# Designing an antibody Fv against staphostatin B

The target is staphostatin B from Staphylococcus aureus: MYQLQFINLVYDTTKLTHLEQTNINLFIGNWSNHQLQKSICIRHGDDTSHNQYHILFIDTAHQRIKFSSIDNEEIIYILDYDDTQHILMQTSSKQGIGTSRPIVYERLV

Our starting Fv, numbered sequentially along each chain: VH: EVQLVQSGAEVKKPGESLKISCKGSGYDFSKFTIGWVRQMPGKGLEWMGMIFLLASESRYSPSFQGQVTISADKSITTAYLQWSSLKASDTAMYYCARLGYSYLGKYTRPWGQGTLVTVSS VL: DIVMTQTPLSSPVTLGQPASISCRSSQSLDEFDGFIELSWLQQRPGQPPRLLIYKVSNRASGVPDRFSGSGAGTDFTLKISRVEAEDVGVYYCMQEVGELHTFGGGTKVEIK

In silico complex, binder last:
């Protein structure tokens, strides 16, 4: 009943500024949406990780990251930081057709 | 409730220094970017720059680079806009704004109430 | 720098009639995934600006559905379907691409 998604973010730390890395760190953690019975676990990953996602864009001004799974690069995941207790996740496509409604996730205690 | 409260109006003479403040409350201040906007009397809005509180790093619009300093004190959840030597042309209303969107604040973007700065001899 | 050009400068409107405000950017605002960081602000007389529309077409909290936004690339429009007295003020488009944000010059909406 409880659906868990693992998101291991893979990126080259040598090519990112301190601010960009700190922006990614906003999203690291365990998050859940109780109404939809969904959970996500967001971690720093590397090329040996399962469930690898490549960071495509870091928007430091809006506290946002965009990434895609190595297994399906046509789906773009967008995370927005809302506050310490919440993040929002949406999906879109590389063609820019259709963006999902945001799913609000609460930080697990 | 998310709020940005700015310091009160200032009347100054050319050459004086000034530091105005923008205090945030009701959210995690250290995680969000604060921007500063100038509005000269009877004119439109101008982007001055911003501070990324995640890394305590400031960025400036080219026309404001070297003209002002944007800073913050996270311990009192306050951002600052500062001049070392005011000019009459600095007479304007100054706003702070928090960047980013809040779903739980129902898609709001907080703006401060403004600080009127008057510089005259 | 991305220059934002707004037209008209002034839009006198009869109560209950529509208003349309145009904003053009000097370069495309489209991101690779179709996101466009283009906002509309309303500044009522004597008040700070407030967010009306974000990401081209999404209404901010408390904004009536008579306000709508549209556009892509370099051309964007704010529409007010039926202007009310409380809609008097100056409207700005703002692009938020990257670290250098810019505003349009503003459009004054007034009741004639």
């Amino acid at each position: 009943m409880y659906q868990l998604q693992f998101i291991n973010l893979v990126y080259d730390t040598t090519k990112l500024t301190h601010l960009e890395q700190t922006n990614i760190n906003l999203f690291i953690g365990n998050w859940s949406n109780h109404q939809l019975q969904k959970s996500i676990c967001i971690r720093h990953g590397d090329d040996t990780s399962h469930n690898q996602y490549h960071i495509l864009f870091i928007d430091t001004a809006h506290q946002r990251i965009k990434f895609s799974s190595i297994d399906n690069e046509e789906i773009i995941y967008i995370l927005d930081y809302d506050d310490t207790q919440h993040i929002l996740m949406q999906t879109s496509s590389k063609q820019g057709i259709g963006t999902s409604r945001p799913i609000v996730y609460e930080r697990l205690v | 409730e998310v709020q940005l409260v700015q310091s009160g109006a200032e009347v100054k003479k050319p050459g004086e220094s000034l530091k105005i403040s923008c205090k945030g409350s009701g959210y995690d201040f250290s995680k969000f970017t604060i921007g500063w906007v100038r509005q000269m009397p009877g004119k439109g809005l101008e982007w001055m720059g911003m501070i990324f509180l995640l890394a305590s790093e400031s960025r400036y619009s080219p026309s404001f680079q070297g003209q002002v300093t944007i800073s913050a004190d996270k311990s009192i959840t306050t951002a600052y806009l500062q001049w070392s030597s005011l000019k009459a042309s600095d007479t304007a209303m100054y706003y702070c704004a928090r960047l980013g969107y809040s779903y739980l604040g129902k898609y709001t973007r907080p703006w401060g109430q403004g600080t009127l700065v008057t510089v005259s001899s | 720098d991305i220059v934002m050009t707004q037209t008209p400068l002034s839009s006198p409107v009869t109560l209950g009639q529509p208003a349309s405000i145009s904003c053009r950017s000097s370069q495309s605002l489209d991101e690779f995934d179709g996101f466009i960081e283009l906002s509309w602000l309303q500044q009522r007389p004597g008040q700070p600006p407030r967010l009306l529309i974000y990401k081209v077409s999404n209404r901010a909290s408390g904004v009536p559905d008579r306000f709508s936004g549209s556009g892509a690339g370099t051309d964007f429009t704010l529409k007010i379907s039926r202007v009310e007295a409380e809609d008097v003020g100056v409207y700005y488009c703002m692009q938020e691409v990257g670290e250098l944000h810019t505003f349009g010059g503003g459009t004054k909406v007034e009741i004639k």

Every structure and binding change here is a model's prediction, not an experimental observation.

## The CDR1 loops and their neighbors

We begin with three swaps at once. Carrying heavy-chain Arg59→Leu with light-chain Phe32→Asp and Lys55→Leu, the Fv is probably a far weaker binder than the start, which remains the incumbent. Light-chain Phe32 lies against the target's Leu56, Phe57, Lys66 and Ile76, and aspartate trades all that for a backbone hydrogen bond to target Gln95. Neither new leucine makes much contact. Lost nonpolar packing is a plausible cause, though we cannot separate the swaps here.

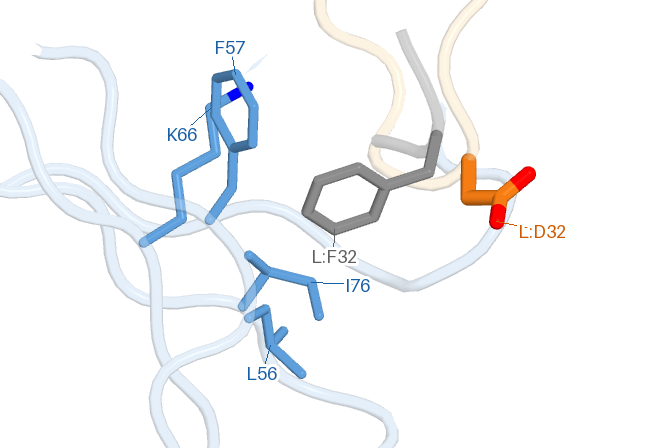
Light-chain Phe32→Asp, with the old side chain gray, the new one orange, and target Leu56, Phe57, Lys66 and Ile76 blue. Here and below, any dashes link polar atoms that lie close in one sampled model; a bond that most other predictions lack is treated as absent in the text.

For heavy-chain Lys31→Asn, the predicted change in binding is essentially nil, so lysine stays. Both side chains rest on the target's Leu26 and Tyr81. Asparagine adds a hydrogen bond to that tyrosine, but it may only replace one that water would supply.

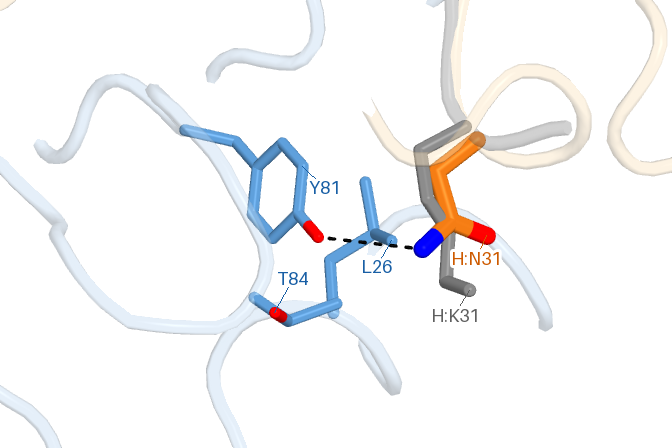
Heavy-chain Lys31→Asn beside target Leu26, Tyr81 and Thr84.

With heavy-chain Leu104→Arg and light-chain Glu37→His, the complex is expected to form far less readily, and we keep neither. In the incumbent, the leucine touches target His86, while the glutamate lies against target His62 and forms a salt bridge with target Arg64. The new residues cannot be placed reliably, so blaming the missing charge pair is only a guess.

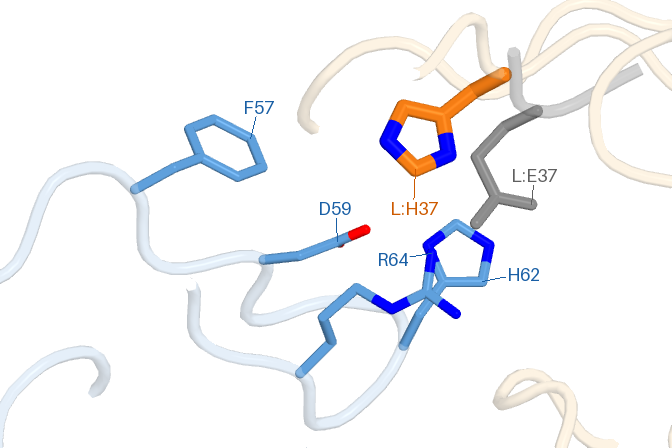
Light-chain Glu37→His near target Phe57, Asp59, His62 and Arg64.

## Heavy-chain CDR3 and the surrounding loops

Relative to the incumbent, heavy-chain Tyr103→Phe with light-chain Asp33→Gly slightly raises predicted affinity, and both carry forward. Phenylalanine keeps the backbone hydrogen bond to target Asp82 and the packing against target Leu88, Pro102 and Val104, so the hydroxyl looks dispensable. Glycine gives up a salt bridge to target Lys66, keeps a backbone bond to target Ser92 and adds one to target Lys94. Either swap could supply the small gain.

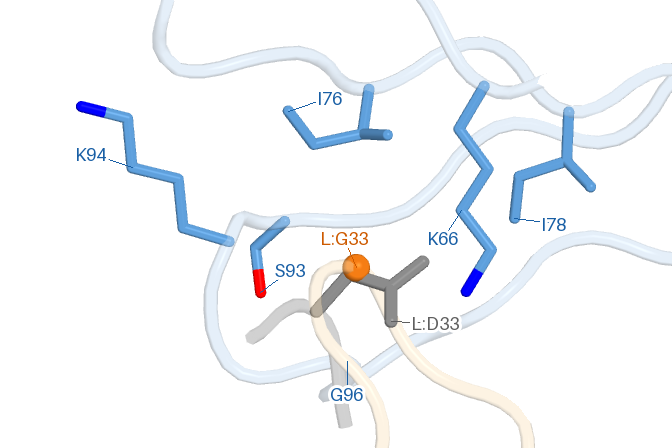
Light-chain Asp33→Gly among target Lys66, Ile76, Ser93 and Lys94.

Carrying heavy-chain Phe32→His, Thr33→Asn and Phe103→Tyr, the Fv probably binds much like the incumbent, which stays. In CDR1, histidine hydrogen-bonds to target Gln63 but loses the phenylalanine's packing on target Tyr81 and Asp82. Asparagine exchanges threonine's bond to that glutamine for bonds to the target backbone at Thr60 and Ala61. Tyrosine preserves the contacts at its position. A flat result like this can hide opposing effects.

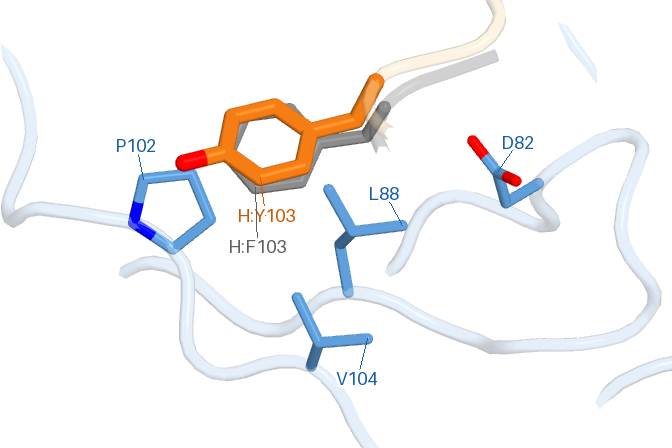
Heavy-chain Phe103→Tyr with target Asp82, Leu88, Pro102 and Val104.

The computed effect of heavy-chain Leu99→Met on binding is negligible, and leucine remains. Both residues only graze the target's Ala61 and Gln63, so the longer, more flexible side chain seems to find nothing more to hold.

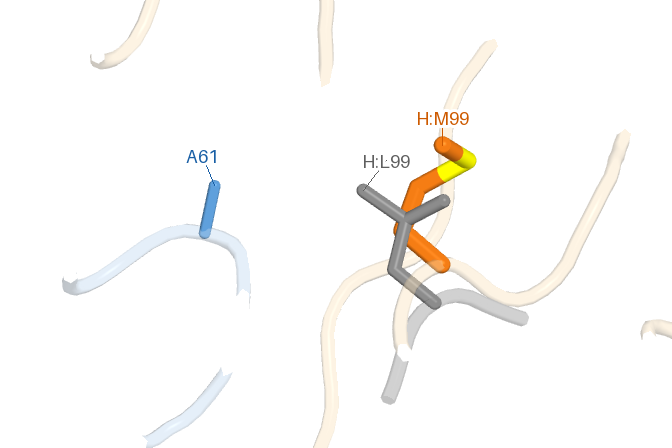
Heavy-chain Leu99→Met next to target Ala61.

After heavy-chain Leu54→Ile and Phe103→Tyr, the complex is predicted to form about as readily, leaving the incumbent in place. Isoleucine, in CDR2, keeps contact with Leu26 on the target's helix and adds its neighbor Thr22. Tyrosine shifts some packing from target Pro102 to Asp82. Both are modest rearrangements by similar side chains.

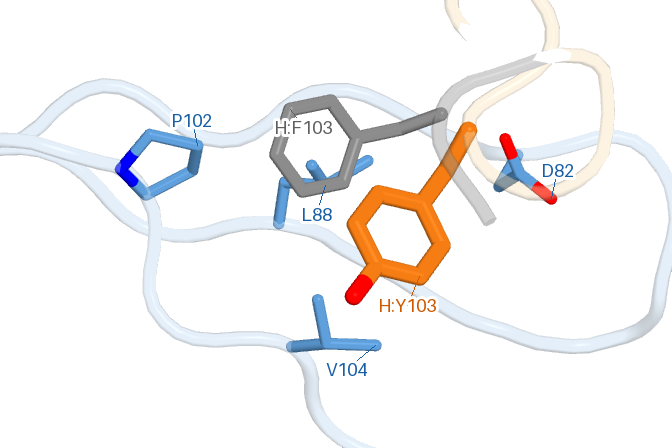
Heavy-chain Phe103→Tyr beside target Asp82, Leu88, Pro102 and Val104.

Against the same incumbent, heavy-chain Phe32→His with Phe103→Tyr lowers modelled affinity, and the pair is dropped. Histidine again bonds to target Gln63 while losing contact with target Asp82, and tyrosine no longer reaches target Val104. Now compare the earlier step that combined these swaps with heavy-chain Thr33→Asn. That design held level, which suggests the asparagine was offsetting a cost.

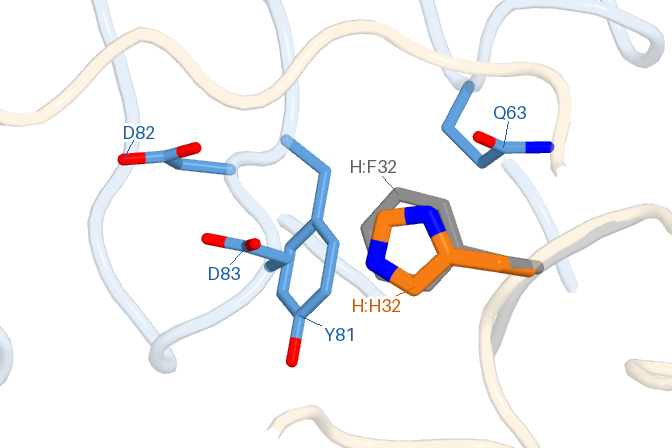
Heavy-chain Phe32→His among target Gln63, Tyr81, Asp82 and Asp83.

## The target's helix and the region from Thr60 to Lys66

Carrying heavy-chain Leu54→Ile with light-chain Gly33→Asp and His101→Trp, the Fv is probably a stronger binder, and it becomes the incumbent. Isoleucine now sits against Leu19, Thr22 and Asn23 of the target's helix. Aspartate restores the salt bridge to target Lys66. And in light-chain CDR3, where histidine only brushes target Ala61, the larger tryptophan covers both Ala61 and His62. Filling that space is an appealing explanation, but the gain belongs to the three swaps together.

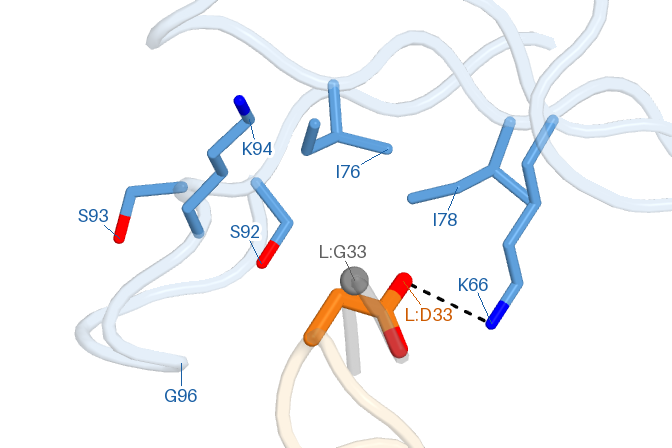
Light-chain Gly33→Asp near target Lys66, Ile76, Ser92 and Lys94.

The predicted binding change for heavy-chain Lys31→Ser with Glu57→Thr is about zero, so neither is kept. Serine holds on to target Tyr81 but lets go of Leu26. The glutamate only skims the target's His18 and Leu19, and threonine makes no lasting contact. Apparently little depends on these two long, charged side chains.

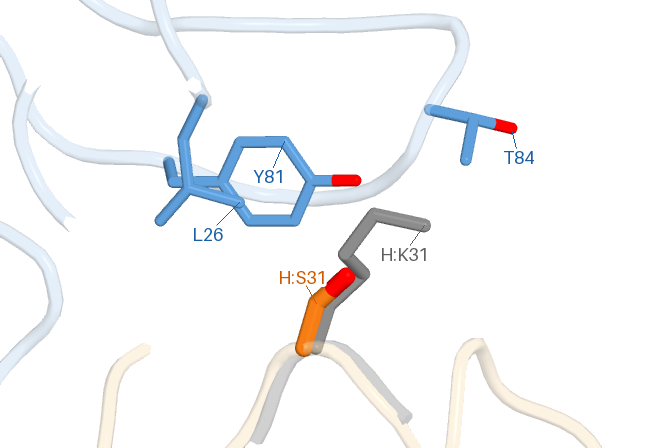
Heavy-chain Lys31→Ser with target Leu26, Tyr81 and Thr84.

With light-chain Phe35→Asn, we expect the complex to form about as readily, and the incumbent stands. The ring lies across the target's Arg64, Lys66, Ile78 and Thr99, whereas asparagine scarcely reaches the first two. Heavy-chain Thr33 gains contacts elsewhere, but the structure does not clearly explain why losing so much packing costs so little.

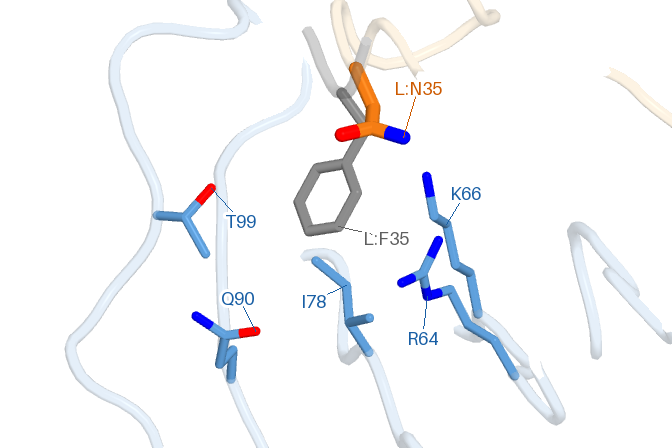
Light-chain Phe35→Asn among target Arg64, Lys66, Ile78 and Thr99.

Taking the incumbent as baseline, heavy-chain Phe103→Tyr with light-chain Trp101→His lowers predicted affinity, so both reversions are set aside. Tyrosine actually adds contact with target Pro102 and Val104, while histidine surrenders most of the coverage of target Ala61 and His62. That points toward the tryptophan being useful, although a cost from the tyrosine remains possible.

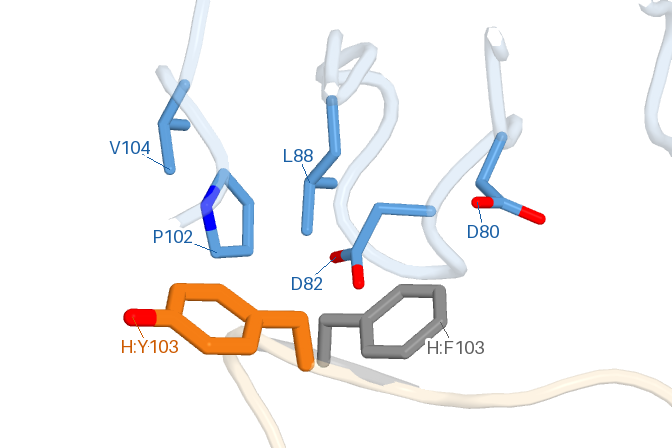
Heavy-chain Phe103→Tyr near target Asp80, Asp82, Leu88, Pro102 and Val104.

An Fv carrying heavy-chain Ile54→Thr and Leu104→Arg probably binds about as well as the incumbent, which we retain. Threonine stays on the target's helix, replacing isoleucine's contacts with a hydrogen bond to Thr22 and packing on Leu26. Arginine keeps the backbone bond to target Asp82 but leaves target His86. Since arginine is tolerated here, suspicion for the earlier large loss shifts to its partner in that step, light-chain Glu37→His.

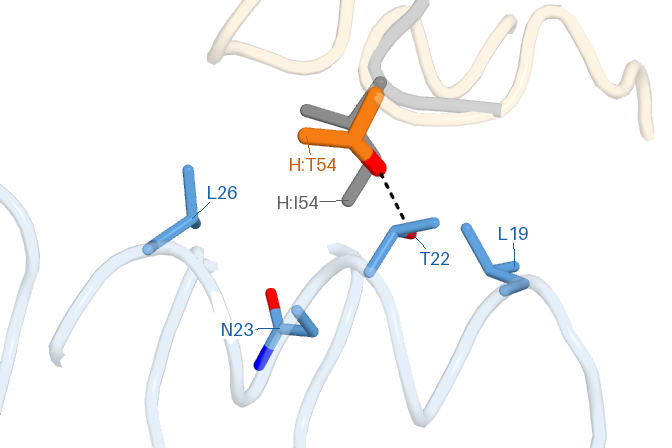
Heavy-chain Ile54→Thr beside target Leu19, Thr22, Asn23 and Leu26.

For heavy-chain Phe52→Ile, the computed change in binding is a large decrease, and phenylalanine stays. This CDR2 ring spans the target's helix at Leu19 and its loop at Thr60 and Ala61. Isoleucine misses the alanine, and farther away heavy-chain Phe103 loses its backbone bond to target Asp82. The local change looks small for such a penalty. Perhaps the flat ring seats the whole heavy chain in a way that a branched side chain cannot.

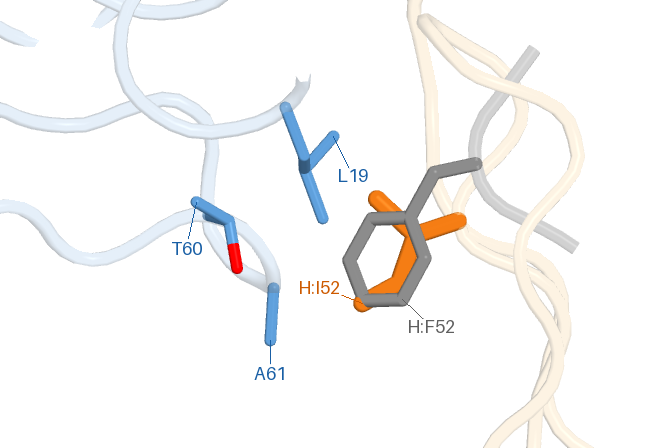
Heavy-chain Phe52→Ile with target Leu19, Thr60 and Ala61.

With heavy-chain Thr33→Asn alone, the complex is predicted to form more readily, giving us a new incumbent. Threonine hydrogen-bonds to target Gln63, while the longer amide reaches the backbone of target Thr60 and Ala61. The glutamine finds another partner in the backbone of heavy-chain Lys31. Here we can credit a single swap, and the likely reason is that an amide, both donor and acceptor, suits the exposed backbone of a loop.

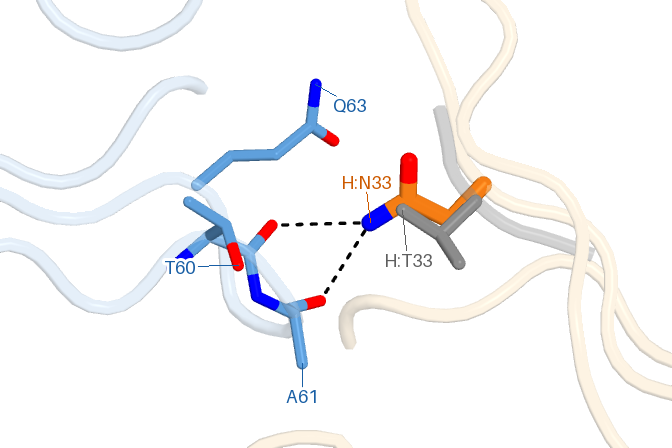
Heavy-chain Thr33→Asn beside target Thr60, Ala61 and Gln63.

## The target's basic patch and the interface rim

Compared with this incumbent, light-chain Glu37→Tyr sharply lowers predicted affinity and is discarded. Glutamate hydrogen-bonds to target His62 and pairs with target Arg64. Tyrosine loses both interactions, bonding to target Lys66 instead, and heavy-chain Tyr101 also loses its bond to the arginine. Both replacements tried at this position remove a negative charge and add a ring, so the site seems to need a compact acid.

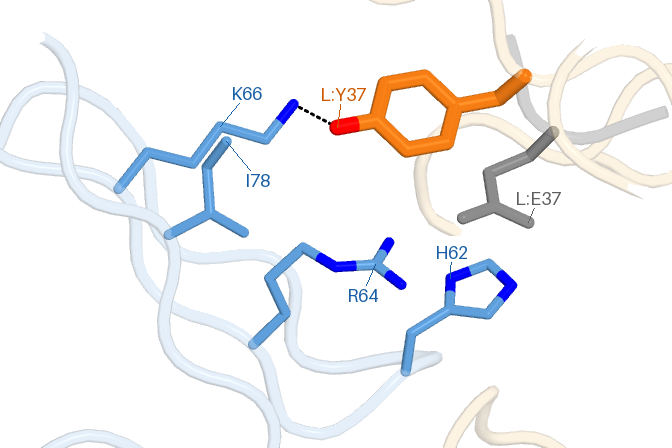
Light-chain Glu37→Tyr among target His62, Arg64, Lys66 and Ile78.

Carrying heavy-chain Lys31→Thr, the Fv is probably no different a binder, and the incumbent holds. Threonine keeps the backbone bond to target Gln63 and the contact with target Tyr81, adding a hydrogen bond to the latter. As with asparagine and serine, the identity of this polar side chain appears to matter little.

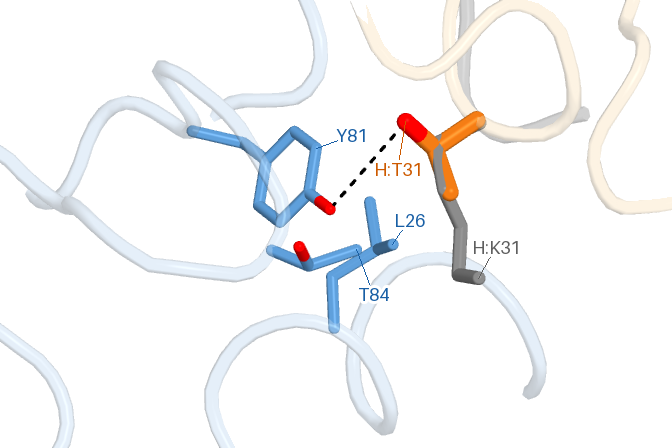
Heavy-chain Lys31→Thr near target Leu26, Tyr81 and Thr84.

The modelled binding change for heavy-chain Arg59→Leu, now on its own, is a decrease, so arginine remains. It makes only glancing contact with target Leu19, and leucine makes none that persists. Heavy-chain Tyr101 also loses its bond to target Arg64, but the direct contacts do not account for the result.

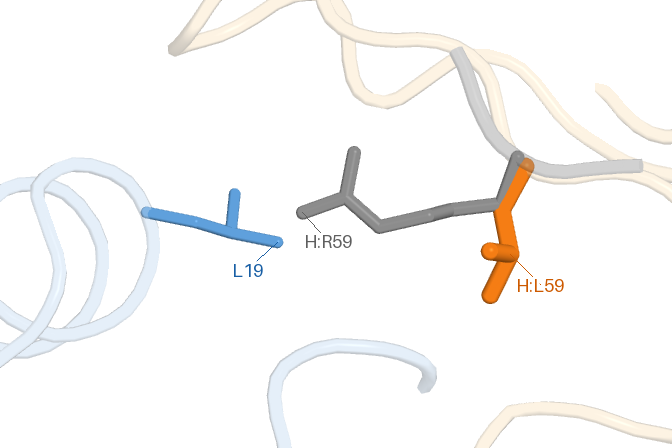
Heavy-chain Arg59→Leu next to target Leu19.

After light-chain Phe32→Ile, the complex is expected to form slightly less readily, and we keep phenylalanine. Its ring rests on the target's Leu56, Phe57 and Lys66, while isoleucine just grazes target Ile76 and Lys94. The ring seems to fit this patch better. The much larger loss with aspartate here may reflect its charge, the swaps that accompanied it, or both.

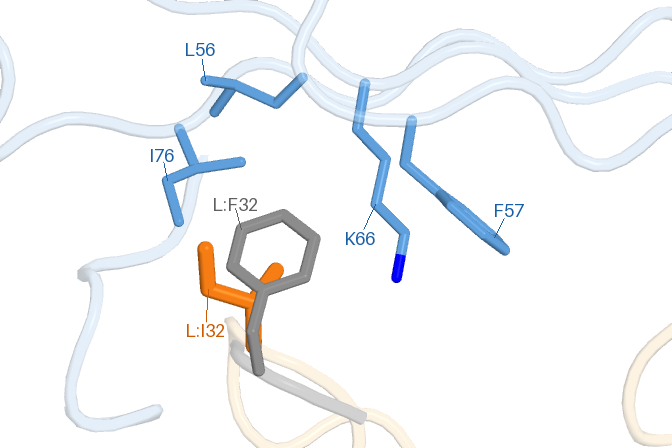
Light-chain Phe32→Ile with target Leu56, Phe57, Lys66 and Ile76.

## The interface as a whole

The best design overall carries heavy-chain Thr33→Asn, Leu54→Ile and Tyr103→Phe with light-chain His101→Trp, and it is predicted to bind far better than the start.

Here is its sequence: VH: EVQLVQSGAEVKKPGESLKISCKGSGYDFSKFNIGWVRQMPGKGLEWMGMIFLIASESRYSPSFQGQVTISADKSITTAYLQWSSLKASDTAMYYCARLGYSFLGKYTRPWGQGTLVTVSS VL: DIVMTQTPLSSPVTLGQPASISCRSSQSLDEFDGFIELSWLQQRPGQPPRLLIYKVSNRASGVPDRFSGSGAGTDFTLKISRVEAEDVGVYYCMQEVGELWTFGGGTKVEIK

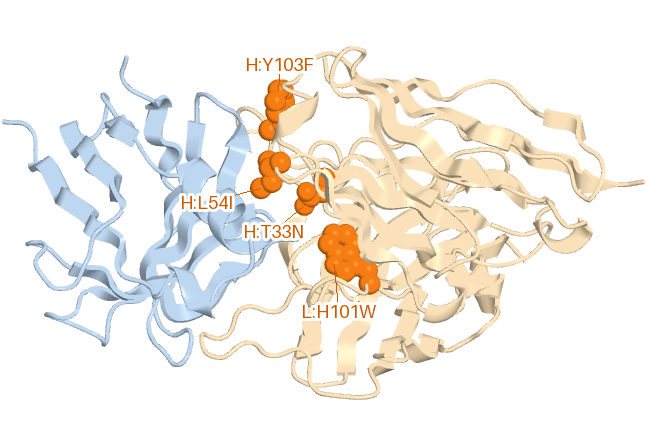
The whole final complex, with the target pale blue, the binder pale orange and the side chains that differ from the start as orange spheres.

So what does staphostatin B want from a binder? The predictions favor a close grip on the target's stretch from Thr60 to Arg64. That means an amide at heavy-chain 33 to bond with its backbone, an aromatic ring at heavy-chain 52 to bridge it to the helix, and glutamate at light-chain 37 to meet target His62 and Arg64. Tryptophan at light-chain 101 probably helps too, though it is never tested alone.

Around that center, the predictions favor keeping arginine at heavy-chain 59 and, more mildly, phenylalanine at light-chain 32. Support for phenylalanine at heavy-chain 32 and 103, near target Asp82, and for isoleucine at heavy-chain 54 comes only from combined swaps. Heavy-chain 31 and 99 and light-chain 35 tolerate the alternatives tried.

What the predictions most discourage is replacing the acid that faces target Arg64 or trading the ring at heavy-chain 52 for a branched side chain. They also caution against assuming that a residue with little direct contact is free to change.